# Designing a minibinder against the ferric uptake regulation protein

The ferric uptake regulation protein, Fur, is a bacterial regulator that switches genes in response to iron. The 89-residue minibinder discussed here covers a mixed patch of its surface. Target helices supply small and greasy contacts at Ala37, Leu53 and Ala54, plus the aromatic ring of Tyr57 and the polar Thr61. Beside them lie strand residues Arg71 and Phe81, and a loop carrying Asn73 and Glu75. The binder meets this patch mostly with its second helix, helped by residues on helices 1 and 3.

Everything below, structures and changes in binding alike, was computed; nothing was measured.

Target sequence: MSSENTELRKAGLKVTLPRVKIFNILQTTSEDHHLSAEDVYRKLLESGDDVGLATVYRVLTQFEAAGLVLRHNFEGGHAVFEMAGEEHHDHMVCTETSKVIEFYDSVIEERQRAIAEEHGYDLVDHSLILYVKPRKN

Starting binder sequence: SPRVRRLRERLDRLEREFRASEGTEDELAYFAFQILNILLEFIQATGLGRDPRVKALAAKLRSVFDNGDFHYPTIRELFRQANAILDAQ

The predicted pose of the binder on its target:
């Protein structure tokens, strides 16, 4: 019994071959952690899988609604997906290449919490996106 | 707002592409997906996630993706609703 089947059933989704294949791609892609729908489709084509692009969009949207994946909508219409339940991180987006870089900085995290406390609130969550371009020396 | 103006420009370009398309299922799903992305970015930029028209479009998009309802009249209606939201800005 595959872990994909178990995770899909726990999320209330029927197990189908396209869902298993797409879940596996998201689960095993560790070098980037962030895939667009087109990236997922490209990986399916590379594997010789016969899954249409409409199915990829539908399955990713269903996974996000079911809480299996997180969607990040960056300015300019670039949407990427990653597995839910990963450790907290923030994002940089390169405006020239659309490359997404995850980062974590404890000083930023502590300062954000402190700002909320200074205004009489407890910080519950945040989302930080830095739009960047390559440096020119 | 510059961010909302850019969303209007994206929606207009996307709609021109839709009208020029052959209307294959993959193309129609792409348009639905891009309208969803525009709506989510609109909510983020404006905070209008509770606006009745925004909620109605979000619910329609959910239904479309849940049912795989990628048909030309359906996508045309999504564009009409998205335009109505952005025209109000």
């Amino acid at each position: 019994m595959s872990s994909e089947n178990t995770e899909l059933r726990k999320a209330g989704l029927k197990v189908t071959l396209p869902r298993v294949k797409i879940f596996n791609i998201l689960q095993t892609t560790s070098e980037d952690h962030h895939l667009s729908a087109e990236d997922v489709y490209r990986k399916l084509l590379e594997s010789g899988d016969d899954v249409g692009l409409a199915t990829v969009y539908r399955v990713l949207t269903q996974f996000e609604a079911a809480g299996l994946v997180l969607r990040h909508n960056f300015e300019g219409g670039h949407a990427v997906f990653e597995m839910a339940g990963e450790e907290h991180h923030d994002h940089m987006v390169c405006t020239e290449t659309s490359k997404v870089i995850e980062f974590y900085d404890s000083v930023i995290e502590e300062r954000q919490r402190a700002i909320a406390e200074e205004h009489g609130y407890d910080l519950v969550d945040h989302s930080l996106i830095l739009y960047v371009k390559p440096r020119k020396n | 707002s510059p961010r909302v103006r850019r969303l209007r420009e994206r929606l207009d370009r996307l709609e021109r592409e839709f009208r020029a398309s052959e209307g294959t299922e993959d193309e129609l799903a792409y348009f639905a997906f891009q309208i969803l992305n525009i709506l989510l970015e609109f909510i983020q930029a404006t905070g209008l996630g509770r606006d009745p028209r925004v909620k109605a479009l979000a619910a329609k998009l959910r239904s479309v993706f849940d049912n795989g309802d990628f048909h030309y009249p359906t996508i045309r209606e999504l564009f009409r609703q998205a335009n109505a939201i952005l025209d109000a800005q």

Each mutant was built from the parent, meaning the best design so far, and replaced it only if predicted to bind better.

## Arg6Glu/Gly68Glu

Arg6, on binder helix 1, formed a salt bridge with target Glu75. Gly68, in a binder loop, only grazed target Arg58. Both became glutamate.

Think of Arg6Glu/Gly68Glu as a predicted downgrade to binding; the parent stayed. The model gave no trustworthy placement for the mutant, so its new contacts are unknown. A likely factor is that Glu6 would set a negative charge against Glu75, where there had been an attraction.

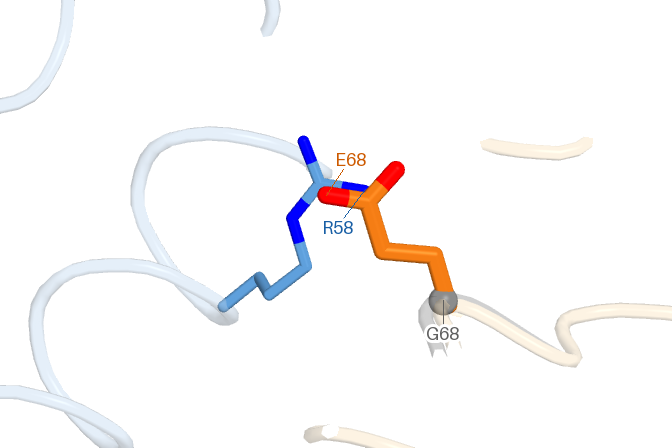
Gly68Glu laid onto the parent's pose, with the old residue in gray, the new side chain in orange and target Arg58 in blue. Each close-up shows one of several predicted models, with close polar atoms joined by dashes; a bond that most other predictions lack is treated as absent in the text.

## Arg10Asp/Leu40Lys

Arg10, on helix 1, lightly brushed target Gly76 and Gly77. Leu40, on helix 2, rested against target Arg71 and Asn73.

Binding to the target under Arg10Asp/Leu40Lys was predicted to be impaired, and the parent was kept. No reliable pose emerged. One plausible reason is that Lys40 would bring a positive charge towards Arg71, which is also positive.

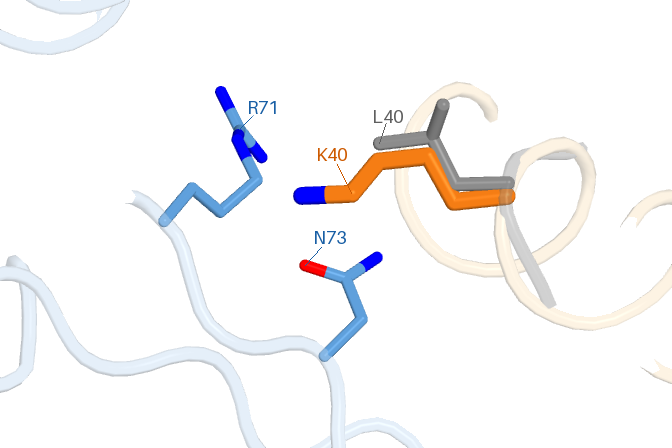
Leu40Lys laid onto the parent's pose, near target Arg71 and Asn73.

## Tyr30His/Phe65Tyr

Tyr30, on helix 2, lay against target Tyr57. Phe65, on helix 3, touched Tyr57 too, along with Thr61.

Here Tyr30His/Phe65Tyr was examined. Binding to the target was predicted to be diminished by it, so the parent remained. The mutant's interface could not be modelled with confidence. The hydroxyl added at position 65 may sit poorly where a purely greasy ring had been, though the pairing leaves the blame unassigned.

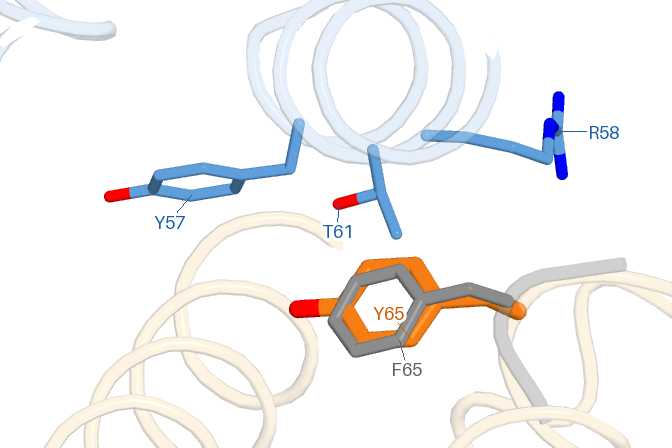
Phe65Tyr beside target Tyr57, Arg58 and Thr61.

## Arg6Phe/Glu25Arg

This mutant again replaced Arg6, the partner of target Glu75, now with phenylalanine. It also reversed the charge of Glu25, a helix 2 residue resting against target Ala54.

The Arg6Phe/Glu25Arg variant's grip on the target was predicted to be looser than before, and the parent carried on. Its contacts could not be assigned. Phenylalanine has no charge to offer Glu75, which probably contributed.

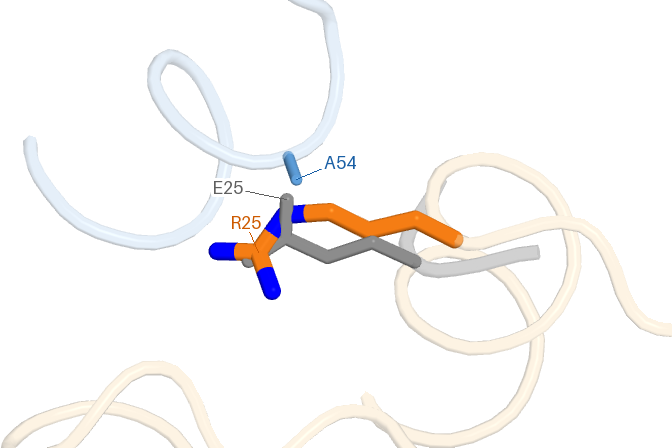
Glu25Arg next to target Ala54.

## Glu25Arg/Leu40Ile

Glu25Arg returned, this time with a gentler partner. Leu40, in contact with target Arg71 and Asn73, became isoleucine, a greasy side chain of the same size but different branching.

Entry for Glu25Arg/Leu40Ile: relative to the parent, binding was predicted to deteriorate, and the mutant was dropped. With no dependable pose, the contacts don't explain the result. Arginine is much bulkier than glutamate and opposite in charge, so it may be the more disruptive change, but neither mutation was tested alone.

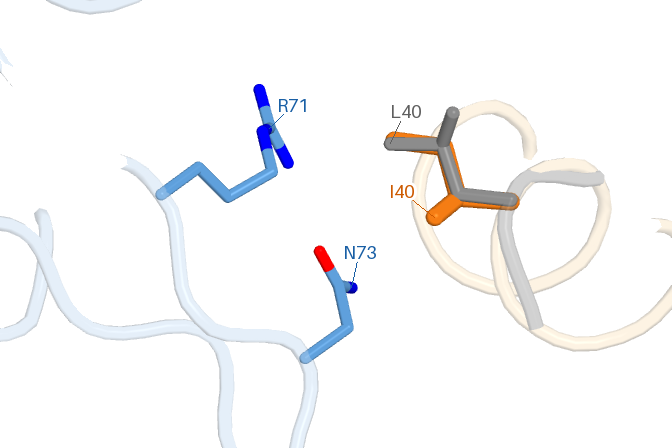
Leu40Ile near target Arg71 and Asn73.

## Phe33Trp/Asn37Trp

Phe33, on helix 2, nestled among target Ala37, Tyr57 and Phe81. Asn37, further along that helix, hydrogen-bonded to target Arg71. Both became tryptophan.

Once Phe33Trp/Asn37Trp was introduced, the interaction between this binder and the target was predicted to weaken, leaving the parent in place. The new arrangement was too uncertain to read. Two larger rings side by side may simply have asked for more room than this surface offers.

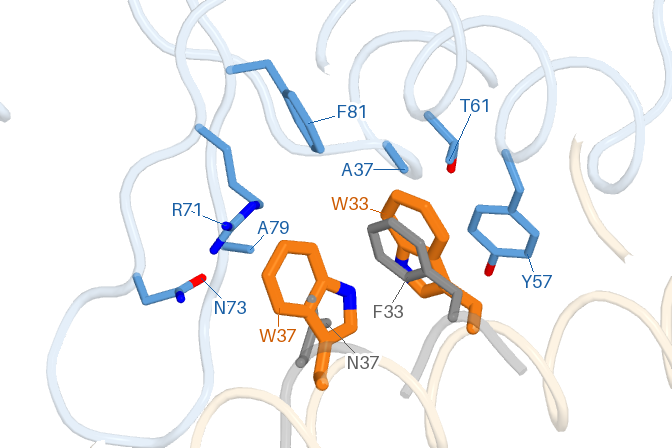
Phe33Trp and Asn37Trp with target Ala37, Tyr57, Thr61, Arg71, Asn73, Ala79 and Phe81.

## Glu25Thr/Ala29Lys

Glu25 and Ala29, both on helix 2, each touched target Ala54. The mutant put a small polar threonine at 25 and a long, charged lysine at 29.

Think of Glu25Thr/Ala29Lys as a predicted downgrade to binding; the parent was retained. The mutant's pose was not credible enough to list contacts. Lysine's bulk and charge probably suit the space beside Ala54 less well than alanine's small methyl group.

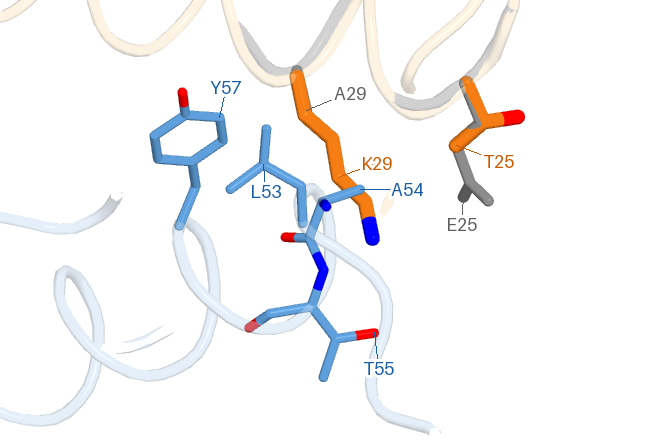
Glu25Thr and Ala29Lys laid onto the parent's pose, with target Leu53, Ala54, Thr55 and Tyr57.

## Phe33Gln/Asn37Tyr

Phe33, the ring set among target Ala37, Tyr57 and Phe81, became a polar glutamine. Asn37, the hydrogen-bonding partner of target Arg71, became tyrosine.

Binding to the target under Phe33Gln/Asn37Tyr was predicted to be impaired, and the parent stood. Again the model could not settle the interface. Glutamine would give up the aromatic, water-avoiding surface that Phe33 offered its greasy neighbors, a reasonable suspect for the loss.

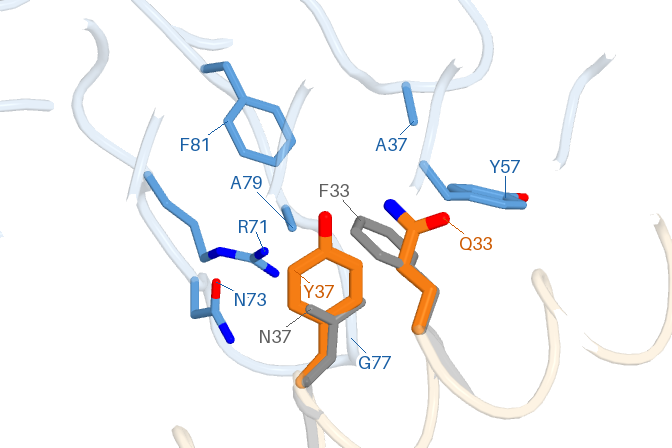
Phe33Gln and Asn37Tyr laid onto the parent's pose, with target Ala37, Tyr57, Arg71, Asn73, Gly77, Ala79 and Phe81.

## Tyr30Trp/Phe65Tyr

Here Phe65Tyr came back with a different companion. Tyr30, lying against target Tyr57, became tryptophan, while Phe65 had touched both Tyr57 and Thr61.

Here Tyr30Trp/Phe65Tyr was examined. Binding to the target was predicted to be diminished by it, and the parent was unchanged. No firm contacts could be drawn. The added polar hydroxyl at 65 is common to both mutants that carried it, but the changes at 30 prevent a clean verdict.

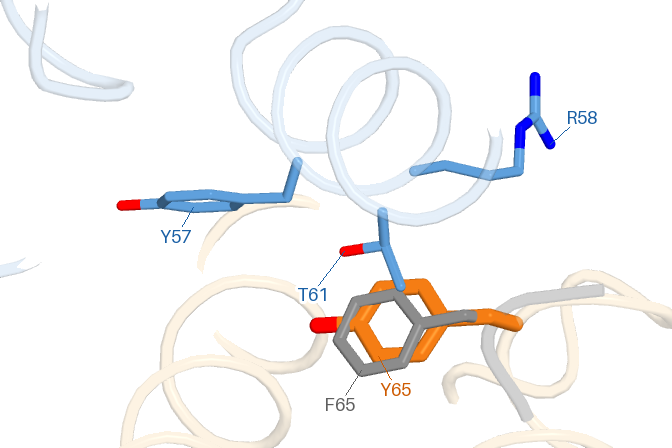
Phe65Tyr laid onto the parent's pose, beside target Tyr57, Arg58 and Thr61.

## Gln44Arg/Arg62Tyr

Gln44, towards the end of helix 2, only skimmed target Asn73 and Ile129. Arg62, on helix 3, had no steady contact with the target.

The Gln44Arg/Arg62Tyr variant's grip on the target was predicted to be much tighter than before, and it became the new parent. Tyr62 now lay against target Thr61, Glu64 and Ala65 and hydrogen-bonded to Glu64. Arg44 hydrogen-bonded to the backbone of Asn73. Elsewhere, Arg3 gained a salt bridge with Glu75, and Asn37 a hydrogen bond to Asn73. Tyrosine can offer both a ring and a hydroxyl, which probably helped at 62, but the two mutations share the credit.

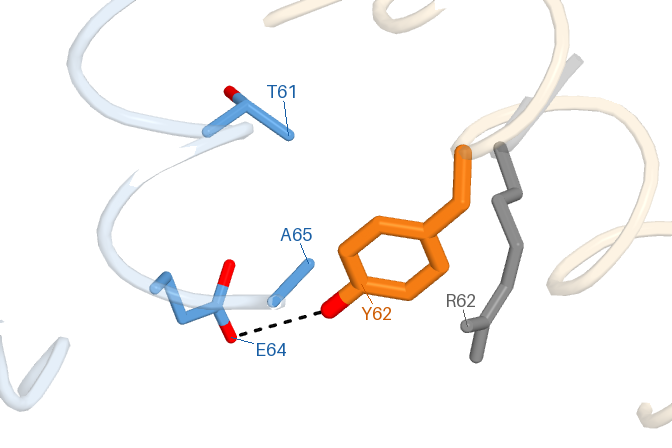
Arg62Tyr with target Thr61, Glu64 and Ala65.

## Asp26Ile/Glu41His

Asp26, on helix 2, sat against target Leu53 and used its side chain to hydrogen-bond to the backbone of Ala54. Glu41, on the same helix, just reached target Asn73.

Entry for Asp26Ile/Glu41His: relative to the parent, binding was predicted to deteriorate sharply, and the mutant was set aside. The model offered no pose worth interpreting. Isoleucine's side chain cannot hydrogen-bond, so the link to Ala54 would be lost, a likely part of the damage.

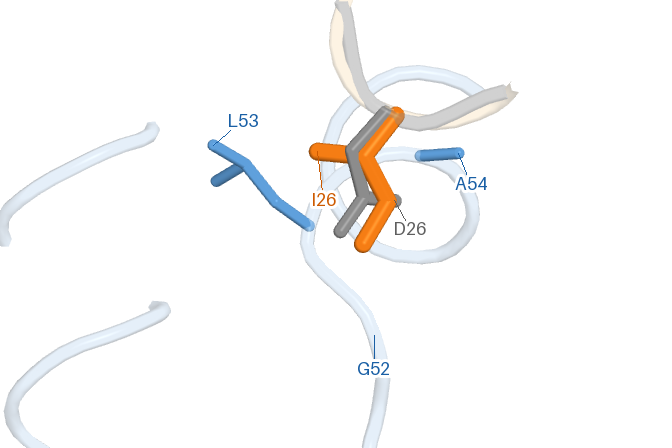
Asp26Ile laid onto the parent's pose, near target Gly52, Leu53 and Ala54.

## Glu25Phe/Phe65Gly

Glu25 touched target Ala54. Phe65 lay against target Tyr57 and Thr61, and its backbone hydrogen-bonded to Arg58. The mutant placed a ring at 25 and removed the one at 65.

Once Glu25Phe/Phe65Gly was introduced, the interaction between this binder and the target was predicted to weaken greatly, and the parent held its place. The resulting contacts remained unclear. Glycine has no side chain to cover Tyr57 and Thr61, which may explain much of the drop.

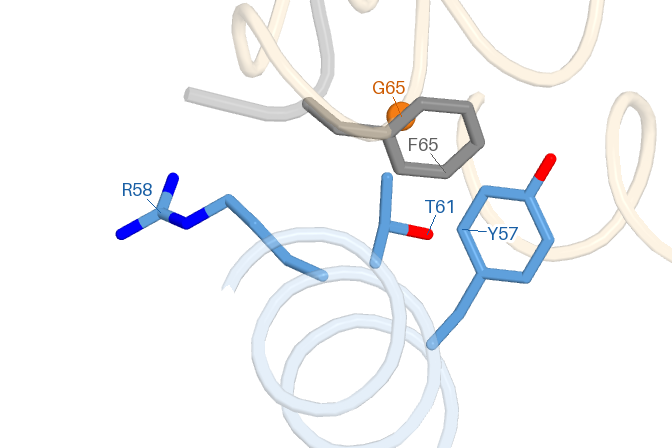
Phe65Gly beside target Tyr57, Arg58 and Thr61.

## Ala29Asp/Arg44Phe

Ala29 sat against target Ala54. Arg44, inherited from the parent, hydrogen-bonded to the backbone of target Asn73.

Think of Ala29Asp/Arg44Phe as a large predicted downgrade to binding; the parent persisted. Its interface could not be resolved. Phenylalanine's side chain cannot replace arginine's hydrogen bond, while aspartate puts a charge beside Ala54. Either could matter.

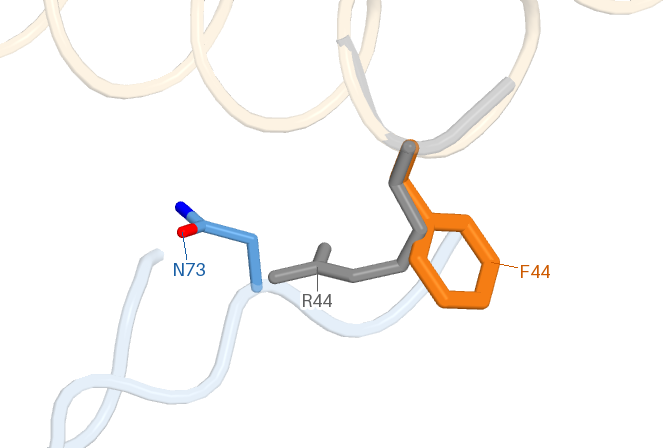
Arg44Phe laid onto the parent's pose, near target Asn73.

## Gln34Glu/Glu41Gln

Gln34, on helix 2, barely met target His78. Glu41 had only a passing contact with target Asn73.

Binding to the target under Gln34Glu/Glu41Gln was predicted to be improved, and this mutant became the new parent. Gln41 now rested properly against Asn73, whereas Glu34 had no steady target contact. Asn37 lost its hydrogen bond to Asn73. A neutral amide may suit Asn73, itself a neutral amide, better than a charged group does, though the gain belongs to the pair.

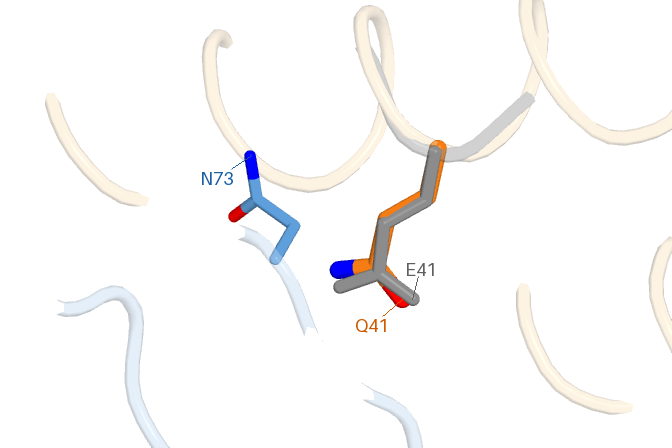
Glu41Gln next to target Asn73.

## Arg6Asn/Asp66Asn

Arg6 still held its salt bridge with target Glu75. Asp66, on helix 3, hydrogen-bonded through its backbone to target Arg58 and Gln62.

Here Arg6Asn/Asp66Asn was examined. Binding to the target was predicted to be strongly diminished by it, so the parent was kept. No contacts could be trusted in the mutant. Asparagine is neutral, so the attraction to Glu75 would be gone, a probable contributor.

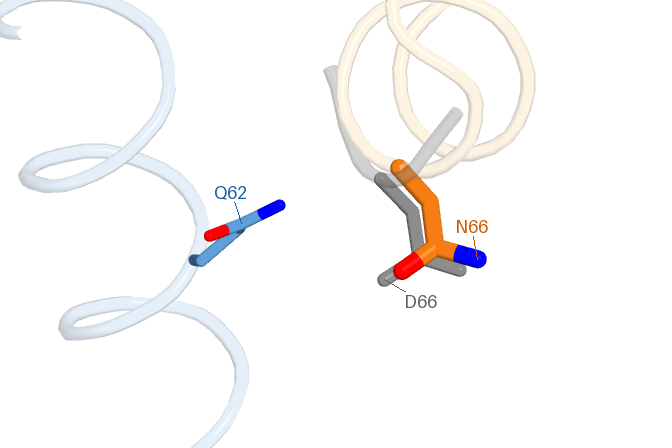
Asp66Asn laid onto the parent's pose, near target Gln62.

## Arg3Lys/Asp66Ser

Arg3, on helix 1, made slight contact with target Glu75. Asp66 again met Arg58 and Gln62 through its backbone.

The Arg3Lys/Asp66Ser variant's grip on the target was predicted to be far looser than before, and the parent continued. The pose was unreliable, and the earlier contacts don't account for so large a loss: lysine keeps the positive charge, and serine still has a backbone. Losing aspartate's negative charge may matter, but that is tentative.

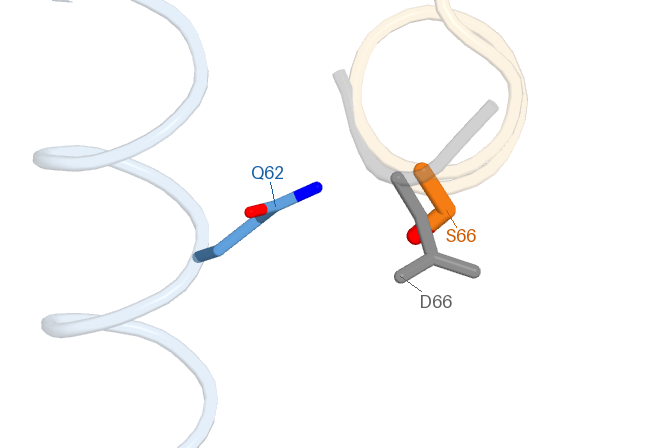
Asp66Ser laid onto the parent's pose, near target Gln62.

## Tyr30Lys/Arg44Gln

Tyr30 lay against target Tyr57. Arg44 in this parent hydrogen-bonded to target Ser127. The mutant put lysine at 30 and restored the original glutamine at 44.

Entry for Tyr30Lys/Arg44Gln: relative to the parent, binding was predicted to persist essentially unchanged, and the mutant was not carried forward. Lys30 still covered Tyr57, perhaps with the greasy part of its long chain. Gln44 merely skimmed Asn73. Within the binder, Glu34 now sat close to the like-charged Glu38.

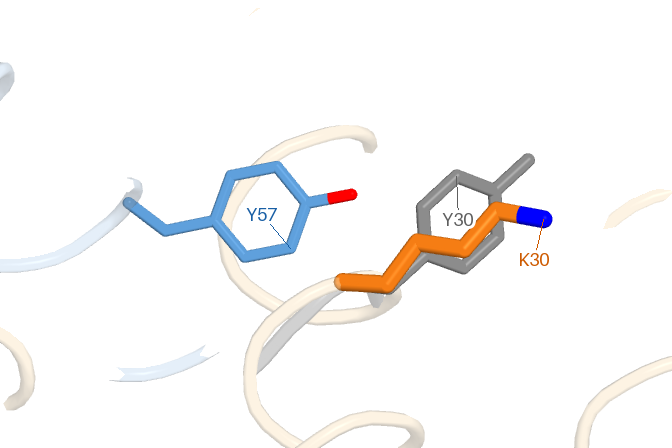
Tyr30Lys beside target Tyr57.

## The final design

The best design was the Gln34Glu/Glu41Gln mutant, which also carries Gln44Arg and Arg62Tyr. It is predicted to bind far better than the starting binder.

Final binder sequence: SPRVRRLRERLDRLEREFRASEGTEDELAYFAFEILNILLQFIRATGLGRDPRVKALAAKLYSVFDNGDFHYPTIRELFRQANAILDAQ

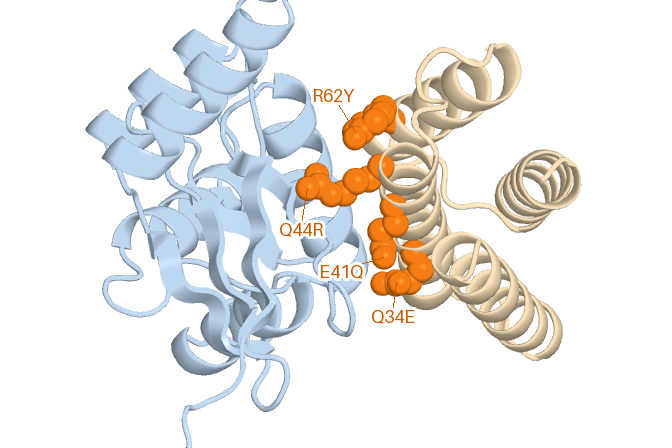
The whole final complex, with the target in pale blue, the binder in pale orange and the changed side chains as orange spheres.

## What this target wants from a binder

The predictions favor a greasy, aromatic center. Phe33 fills the space among target Ala37, Tyr57 and Phe81, and Phe65 covers Tyr57 and Thr61. Every replacement tried at either position came with a predicted loss, always alongside another mutation. Position 30 looks more forgiving, since lysine also covered Tyr57 in a mutant predicted to bind about equally well.

Around that center, polar groups need matching partners. A positive charge at 6 suits Glu75, and Asp26 suits the exposed backbone at Ala54. Asn37 serves Arg71 better than the bulky rings tried there. Tyrosine at 62 fits the Thr61, Glu64 and Ala65 patch, and glutamine at 41 fits Asn73. Arginine at 44 came with the largest predicted gain, yet glutamine there was part of a neutral pair, so it may not be essential.

Beside Ala54, keep Ala29 small and uncharged, and leave Glu25 alone unless a substitution can be tested by itself. Leucine at 40 and aspartate at 66 also look worth keeping, though the reasons are less clear. Above all, avoid negative charge facing Glu75, added positive charge near Arg71, and the loss of greasy surface over Tyr57.